Editing an antibody Fv against a DNA repair methyltransferase

The binder covers a loop-rich surface of methylated-DNA--[protein]-cysteine S-methyltransferase from Actinomycetota, taking in neighboring helices and the C-terminal tail. Every structure and binding outcome here is predicted, and none is measured.

Target: MNKVAEFSSPFGNMFIAFNELGITGSALTQTTSLDQFCEKTKNFTGAGCEKISSLPQRLLKALTLWGKKHDDSGLIFDFGSSTSFQQNVWNACLAIPFGSTLSYGELAALVKNPKAARAVGSALGVNPFLILIPCHRVIGSDGNLGGYAGGINLKSFLLEVEEAK

Starting Fv: VH: EVQLVESGGGLIQPGGSLRLSCVVSGFSLRSNQMSWIRQAPGKGLEWVSVIRSSGKTYYADSVKGRFTISRDSSQNTLYLQMNSLRAEDTAVYYCARGGKAFNAWGQGTLVTVSS VL: DIQMTQSPSPLSASVGDRVTITCQASQDIGSRLNWYQQKPGKAPKLLIHDASSLYAGVPSRFSGSGSGTDFTFTISSLQPEDIATYYCQQGYDLPRTFGGGTKVEIK

This is the structural model for those sequences.
């Protein structure tokens, strides 16, 4: 059973899904409905969602540190049934500095599969932890933004906000 | 396979001008912030300038009004135009990817300002 | 401008020692503190970003901690290839500013 609450972030208002093991999903409320977000979270975790009015204090504290201080050390993710490759890619994204980018090829080299730029792109495309796991920081070596699970306009917006702050 | 290669350094008299170039490969300037950072011989690192992805530019007070950062995205080249050079501008100049943390660096080009 | 004060400088240690370098910011910078390694004649290299996050490909013997104004960089077991000058740098505000550096030498 996932619980879902809202959190006001520097990028806009967010849905946060979580269970007893950790965060199970995140997205901007401007880009998805609660029903769509819960359906995606159900498909990822195999469990439904219950909307609640407020985040638990430990999670709220961790998200506030992330939002105000760019400190993600308190964020604990439940990666569910994702593959080892997907988890390696998502963890490599966490190593990309705020306000910086890497290419898909650079990220593929980090997960020790330098020929796997397309597979890296596919893993990034199914990232259920939008913004919290910063896959928007991965772009083409030619400067093309490529794809993004929240859409290309959102990817551009996130990169612009990170540069400004 | 990310590379940044600076050129255009050399010996110049005070009051003179130089233009530094930084050719990048393995990534594009189009969607990246880029910075110049310098290091006087035997001294520490000093941030000089940044150009954001949008093209907006910022400068250290010590160079403001004299230096201009720019780019040509079609040639994947970053520039630093340095005018009214002073002895204290003597340094190795690095181009770097980033605007907050600098995650890729060139090997630098030496600028010496001396009469 | 945010002043960054680094200590010690220089630092001598033996292979295998735990090495600790501190960095103090003149104001609260949150966790926006980065660490670089510079070997003689080479460009700096990013090791740690945002106080504690290991940059991609950096060995796990390097670590960072702190927030606010006080930050610590640690090499858990010094290796011969770790001889370098280490710099802290704040990414909080413009102009970006660096500490004065800590040259790490082998005894």
């Amino acid at each position: 059973m996932n619980k879902v609450a809202e959190f006001s972030s520097p990028f806009g208002n967010m849905f946060i899904a979580f269970n007893e093991l950790g965060i199970t999903g995140s997205a901007l409320t401007q880009t998805t409905s609660l029903d769509q977000f819960c359906e995606k979270t159900k498909n990822f975790t195999g469990a439904g969602c219950e909307k609640i009015s407020s985040l638990p204090q430990r999670l709220l504290k961790a998200l506030t540190l992330w939002g105000k201080k760019h400190d993600d050390s308190g964020l604990i993710f439940d990666f569910g049934s994702s593959t080892s490759f997907q988890q390696n890619v998502w963890n490599a994204c966490l190593a990309i500095p705020f306000g910086s980018t890497l290419s898909y090829g650079e990220l593929a080299a980090l997960v020790k599969n330098p020929k796997a730029a397309r597979a890296v792109g596919s893993a990034l495309g199914v990232n259920p932890f939008l913004i919290l796991i910063p896959c928007h920081r991965v772009i083409g070596s030619d400067g093309n933004l490529g794809g993004y699970a929240g859409g290309i306009n959102l990817k551009s917006f996130l990169l612009e906000v990170e540069e400004a702050k | 396979e990310v590379q940044l290669v600076e050129s255009g350094g050399g010996l110049i008299q005070p009051g003179g001008s130089l233009r530094l170039s930084c050719v990048v490969s393995g990534f594009s300037l189009r969607s990246n912030q880029m910075s110049w950072i310098r290091q006087a011989p035997g001294k520490g690192l000093e941030w000089v300038s940044v150009i954001r992805s949008s093209g907006k530019t910022y400068y250290a007070d010590s160079v403001k009004g004299r230096f201009t950062i720019s780019r040509d995205s079609s040639q994947n080249t970053l520039y630093l135009q340095m005018n009214s050079l002073r002895a204290e501008d003597t340094a190795v100049y690095y181009c770097a990817r980033g605007g907050k943390a600098f995650n890729a660096w060139g090997q630098g080009t030496l600028v010496t300002v001396s009469s | 401008d945010i002043q960054m004060t680094q200590s010690p400088s220089p630092l001598s240690a033996s292979v295998g020692d735990r090495v600790t370098i501190t960095c103090q910011a003149s104001q609260d910078i949150g966790s926006r503190l980065n660490w670089y390694q510079q070997k003689p004649g080479k460009a700096p290299k990013l090791l740690i970003h945002d106080a504690s996050s290991l940059y991609a490909g950096v060995p796990s013997r390097f670590s960072g901690s702190g927030s606010g104004t006080d930050f610590t960089f640690t090499i858990s077991s010094l290796q011969p290839e770790d001889i370098a000058t280490y710099y802290c740098q704040q990414g909080y505000d413009l102009p970006r500013t660096f500490g004065g550096g800590t040259k790490v030498e082998i005894k």

Numbering is sequential along each chain. Binder residues are marked VH or VL, and unmarked residues are the target's. Each trial builds on the incumbent, the best design so far.

Trial 1 changes the binder by VL D28E+G30Q. In CDR-L1, VL Asp28 forms a salt bridge with Lys69, which VL Gly30 only brushes. The predicted result is no net effect on binding. VL Glu28 and VL Gln30 merely graze Lys69 and Lys68, respectively, suggesting that the lost bridge is dispensable. The incumbent stays.

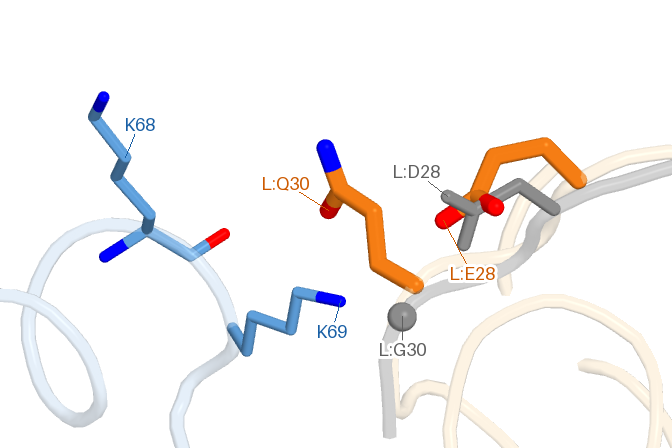
VL D28E+G30Q near Lys68 and Lys69, with old side chains gray, new ones orange and target residues blue. Here and below, any dashes link polar atoms that lie close in one sampled model; the text counts only contacts that most of the models share.

Trial 2 is VL S31P+D50Q. VL Ser31 rests against Asp71, and VL Asp50 in CDR-L2 skims His70, Pro97 and Phe98. Introducing the pair leaves predicted affinity about unchanged. VL Pro31 still meets Asp71 and VL Gln50 hydrogen-bonds to the His70 backbone, but the Lys69 bridge goes, perhaps an even trade. Neither swap is kept.

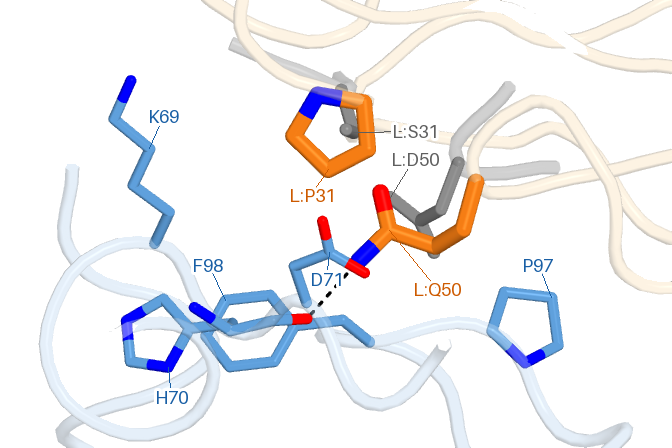
VL S31P+D50Q with Lys69, His70, Asp71, Pro97 and Phe98.

Trial 3 is VH S31V+R52I. VH Ser31 in CDR-H1 hydrogen-bonds to the Gly143 backbone, and VH Arg52 in CDR-H2 grazes Glu163 and Ala164. If we introduce these swaps, we see looser modelled binding. VH Val31 trades the bond for contact with Ile139, while VH Ile52 hardly reaches Glu163. Losing a positive charge beside the acidic tail may hurt, though neither swap is isolated. Both are dropped.

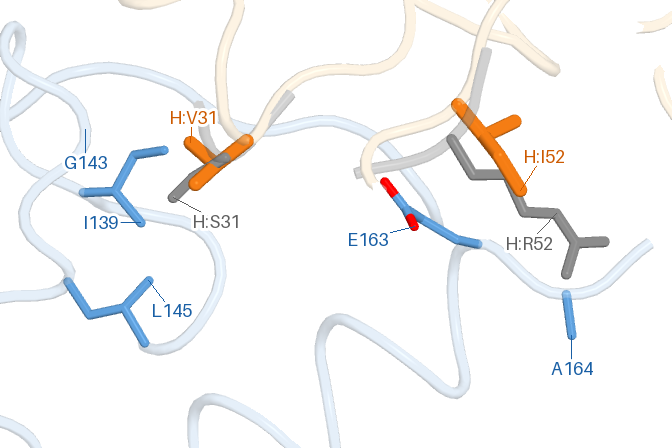
VH S31V+R52I with Ile139, Gly143, Leu145, Glu163 and Ala164.

Trial 4 is VH S53D. VH Ser53 hydrogen-bonds to Glu163 through both backbone and side chain. After the swap, the binder shows a predicted loss in affinity. The backbone bond survives, but a carboxylate now sits beside Glu163, probably replacing attraction with repulsion. The serine stays.

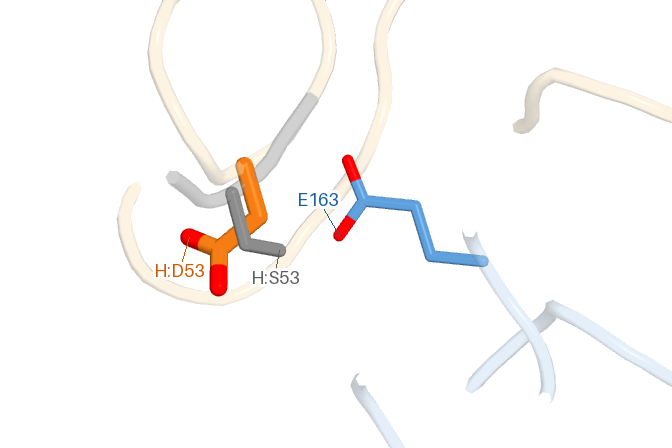
VH S53D beside Glu163.

Trial 5 is VH S28T+Q33V, both in CDR-H1. VH Ser28 pairs backbones with Ser141 and touches Asp142; VH Gln33 bonds to the Gly99 backbone and lies against Glu163. This variant is predicted to underperform the incumbent and is dropped. VH Thr28 adds backbone partners from Ser141 to Gly143, but VH Val33 cannot bond to Gly99 and puts a nonpolar group against Glu163, which may outweigh the gain.

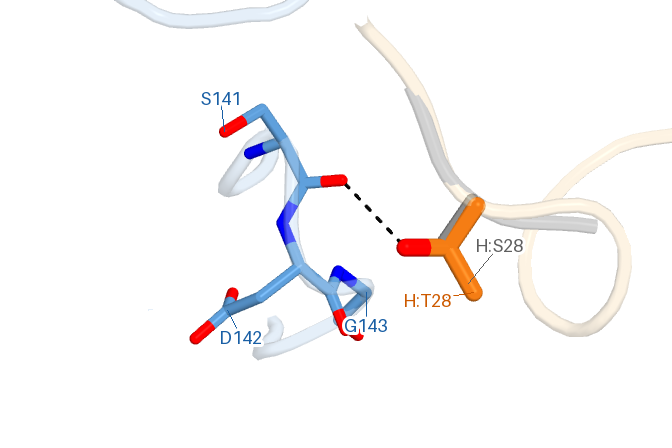
VH S28T with Ser141, Asp142 and Gly143.

Trial 6 changes the binder by VH R30I+S53I. VH Arg30 skims Asp142 through Asn144, and VH Ser53 holds Glu163. What follows is a predicted impairment, so the incumbent stands. VH Ile30 finds no lasting partner. VH Ile53 keeps the backbone bond but, like aspartate, offers Glu163 no side-chain donor, a plausible shared cause. Links to Gly143, Gly99 and Lys69 also disappear.

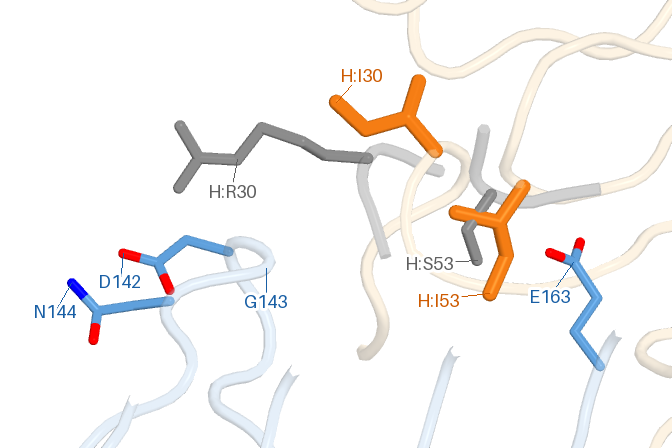
VH R30I+S53I with Asp142, Gly143, Asn144 and Glu163.

Trial 7 combines VH K100L with VL R32Y. VH Lys100 in CDR-H3 lies against Phe98, Gly99 and Glu163 and bonds to the tail's backbone. VL Arg32 bonds to His70 and the Lys165 backbone. Introducing both sharply decreases predicted affinity, and the variant is discarded. It has no reliable placement on the target. Removing both positive hydrogen-bond donors probably unfastens the tail, but the blame cannot be divided.

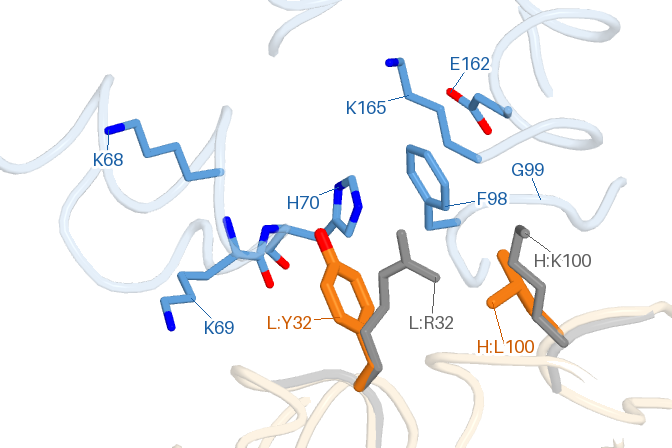
VH K100L+VL R32Y, laid onto the earlier design's pose, with Lys69, His70, Phe98, Gly99, Glu162 and Lys165.

Trial 8 is VH S53R with VL S31W, replacing the serines at Glu163 and Asp71. With these in place, modelled binding holds steady. VH Arg53 forms a salt bridge with Glu163, consistent with a preference for donors there, and VL Trp31 lies along Lys69, His70 and Phe98. Losses elsewhere, including the VL Arg32 bond to His70, may cancel these gains. The incumbent remains.

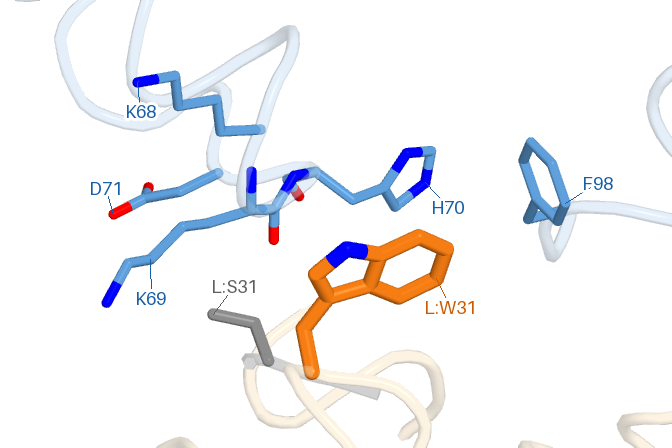
VL S31W with Lys69, His70, Asp71 and Phe98.

Trial 9 is VH S28L+S31R, replacing the serines that bond to the Ser141 and Gly143 backbones. After these swaps, the binder shows a large predicted loss in affinity and is dropped. It settles into no trustworthy arrangement, so contacts cannot explain the result. A charge near the nonpolar Ile139 and Leu145 is one possibility.

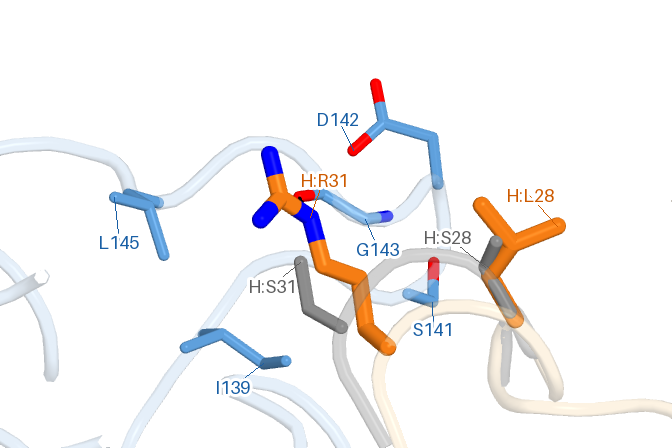
VH S28L+S31R with Ile139, Ser141, Asp142, Gly143 and Leu145.

Trial 10 is VH S31F with VL S31I, replacing the serines at Gly143 and Asp71. This variant is predicted to outperform the incumbent and takes its place. VL Ile31 still meets Asp71, while VH Phe31 reaches both Ile139 and Leu145. The ring may cover that nonpolar patch better than valine did, though the credit belongs to the pair. The Lys69 bridge is lost, and VL Arg32 shifts to the Lys69 backbone.

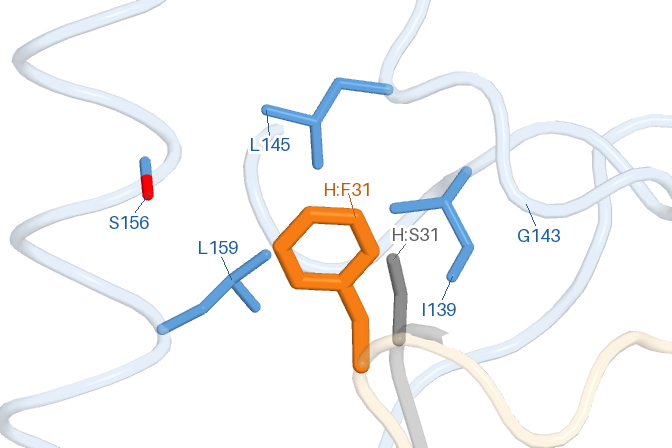
VH S31F with Ile139, Gly143, Leu145 and Leu159.

Trial 11 changes the binder by VH R52H with VL G30D. VH Arg52 now lies against Glu163, and VL Gly30 has no regular partner. The computed result is no net effect. VH His52 keeps the Glu163 contact and VL Asp30 forms a salt bridge with Lys69, which may be too exposed to add much. Neither swap is kept.

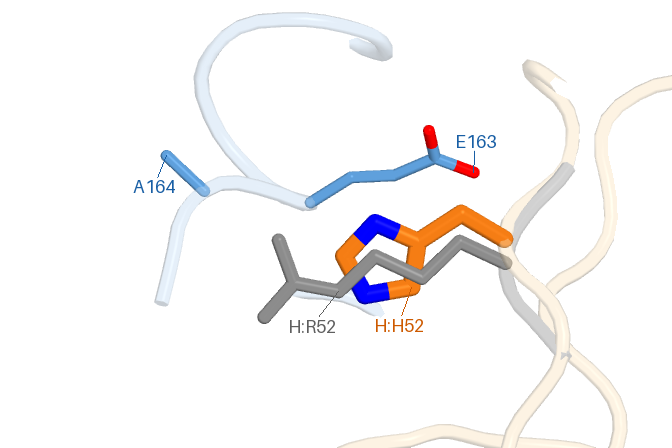
VH R52H with Glu163 and Ala164.

Trial 12 is VH N103F. In CDR-H3, VH Asn103 only brushes Pro97, Ser100, Thr101 and Leu102. Introducing phenylalanine increases predicted affinity, giving a new incumbent. The ring settles against Ser100, probably filling space that asparagine left open. VH Arg52 also gains contact with Ala164 and Lys165, so some benefit may be indirect.

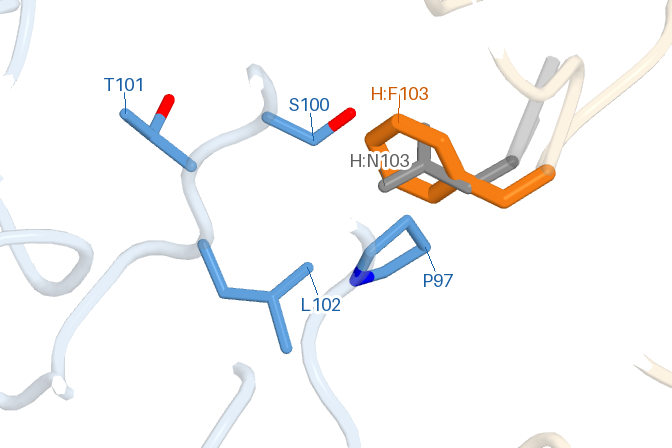
VH N103F with Pro97, Ser100, Thr101 and Leu102.

Trial 13 is VL G30D alone, at a glycine still without a regular partner. If we introduce it here, we see looser modelled binding. The Lys69 salt bridge forms again, but VH Arg52 and VL Leu94 lose Lys165. The bridge seems to add little in either setting, and here it may come at the expense of the tail. The glycine stays.

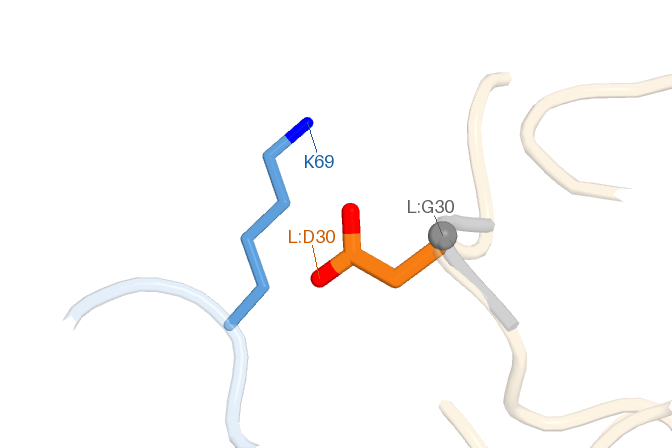
VL G30D beside Lys69.

Trial 14 is VL R32Q. VL Arg32 now bonds to the His70 backbone and lies against Phe98. After the swap, the binder shows a steep predicted loss in affinity. VL Gln32 scarcely reaches His70, and VH Arg52 lets go of Ala164 and Lys165. A shorter, neutral side chain apparently cannot hold this loop, and the arginine stays.

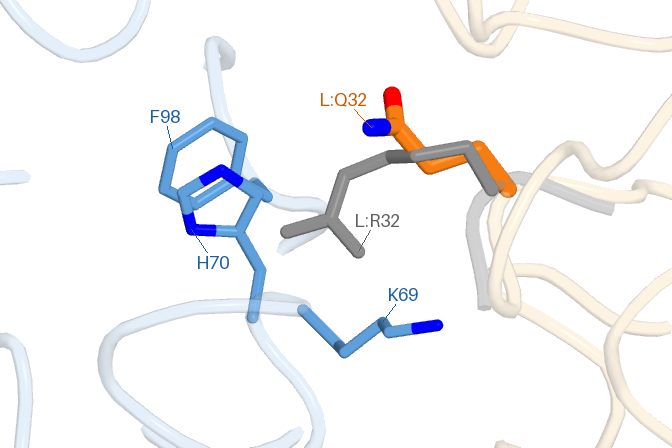
VL R32Q with Lys69, His70 and Phe98.

Trial 15 is VH R52K+S54K. VH Arg52 runs along Glu163 to Lys165, bonding to the latter's backbone, and VH Ser54 grazes Glu163. This variant is predicted to outperform the incumbent and replaces it. VH Lys52 bonds to the backbones of Glu163 and Lys165. VH Lys54 remains peripheral, though its charge may suit the acidic tail; their shares are unknown. VH Phe31 leaves Ile139 and Leu145, so that patch appears optional.

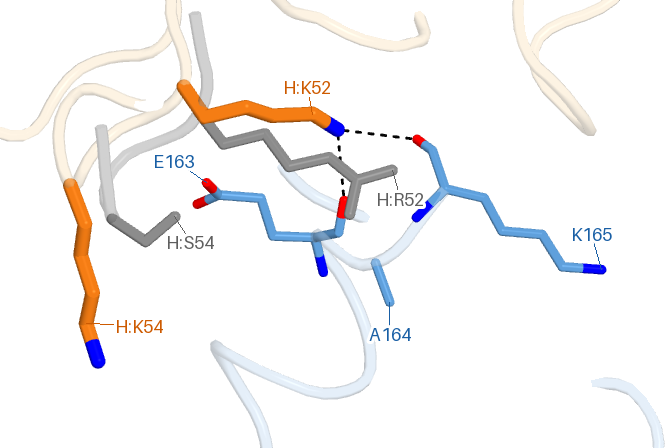
VH R52K+S54K with Glu163, Ala164 and Lys165.

Trial 16 changes the binder by VL I31P+Y55F. VL Ile31 touches Asp71, and VL Tyr55 in CDR-L2 skims Ala95 and Pro97. No net effect on binding is predicted. VL Pro31 keeps Asp71 and VL Phe55 hardly meets Ala95, suggesting tolerant positions. Although VH Phe103 gains Pro97 and Leu102, the incumbent stays.

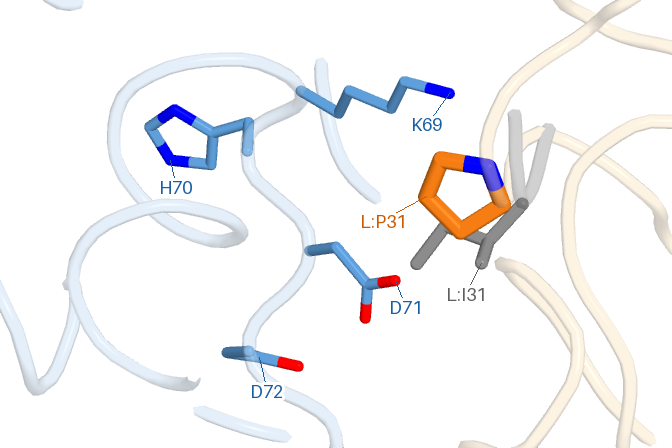
VL I31P with Lys69, His70, Asp71 and Asp72.

Trial 17 is VL R32W, replacing the arginine that holds the His70 backbone and touches Phe98. Introducing tryptophan greatly decreases predicted affinity, and it is dropped. The ring touches His70 and Phe98 but makes no hydrogen bond, while VH Lys100 loses Gly99 and Glu163. Together with the glutamine and tyrosine variants, this suggests that arginine's reach and charge matter more than bulk.

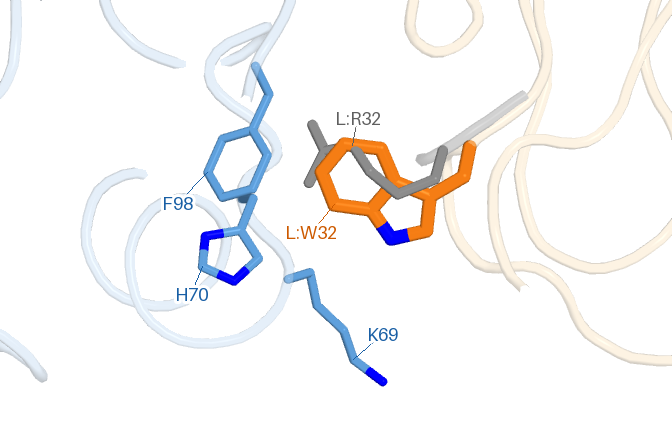
VL R32W with Lys69, His70 and Phe98.

The best design comes from trial 15 and carries VH S31F+R52K+S54K+N103F and VL S31I. It is predicted to bind far better than the start, with a confidently modelled interface.

Final Fv: VH: EVQLVESGGGLIQPGGSLRLSCVVSGFSLRFNQMSWIRQAPGKGLEWVSVIKSKGKTYYADSVKGRFTISRDSSQNTLYLQMNSLRAEDTAVYYCARGGKAFFAWGQGTLVTVSS VL: DIQMTQSPSPLSASVGDRVTITCQASQDIGIRLNWYQQKPGKAPKLLIHDASSLYAGVPSRFSGSGSGTDFTFTISSLQPEDIATYYCQQGYDLPRTFGGGTKVEIK

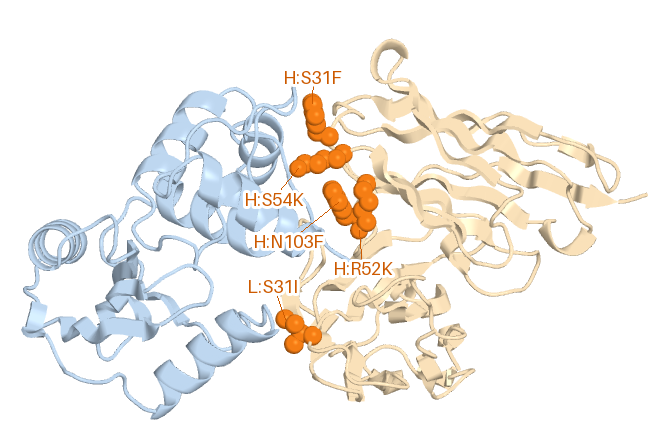
The final complex, with the target pale blue, the binder pale orange and side chains that differ from the start as orange spheres.

The predictions favor positive charge and hydrogen-bond donors around the tail from Glu162 to Lys165. VH Lys52, VH Lys100 and VL Arg96 engage its backbone, VH Ser53 bonds to Glu163, and VH Gln33 touches Glu163 while bonding to Gly99. Arginine at VL 32, holding His70 and Phe98, is the clearest requirement. Phenylalanine is favored at VH 103 against Ser100 and, less certainly, at VH 31, which ends beside Asp142 and Gly143. VL 31 appears to accept varied side chains. The VH Arg97 bridge to Glu106 and the contacts of VH Ala101 and VL His49 with Pro97 persist but are untested.

The predictions argue against an acid at VH 53, against replacing VL Arg32 and, from paired swaps only, against aliphatic residues at VH 33, 52, 53 and 100. They offer no reward for adding a salt bridge to Lys69.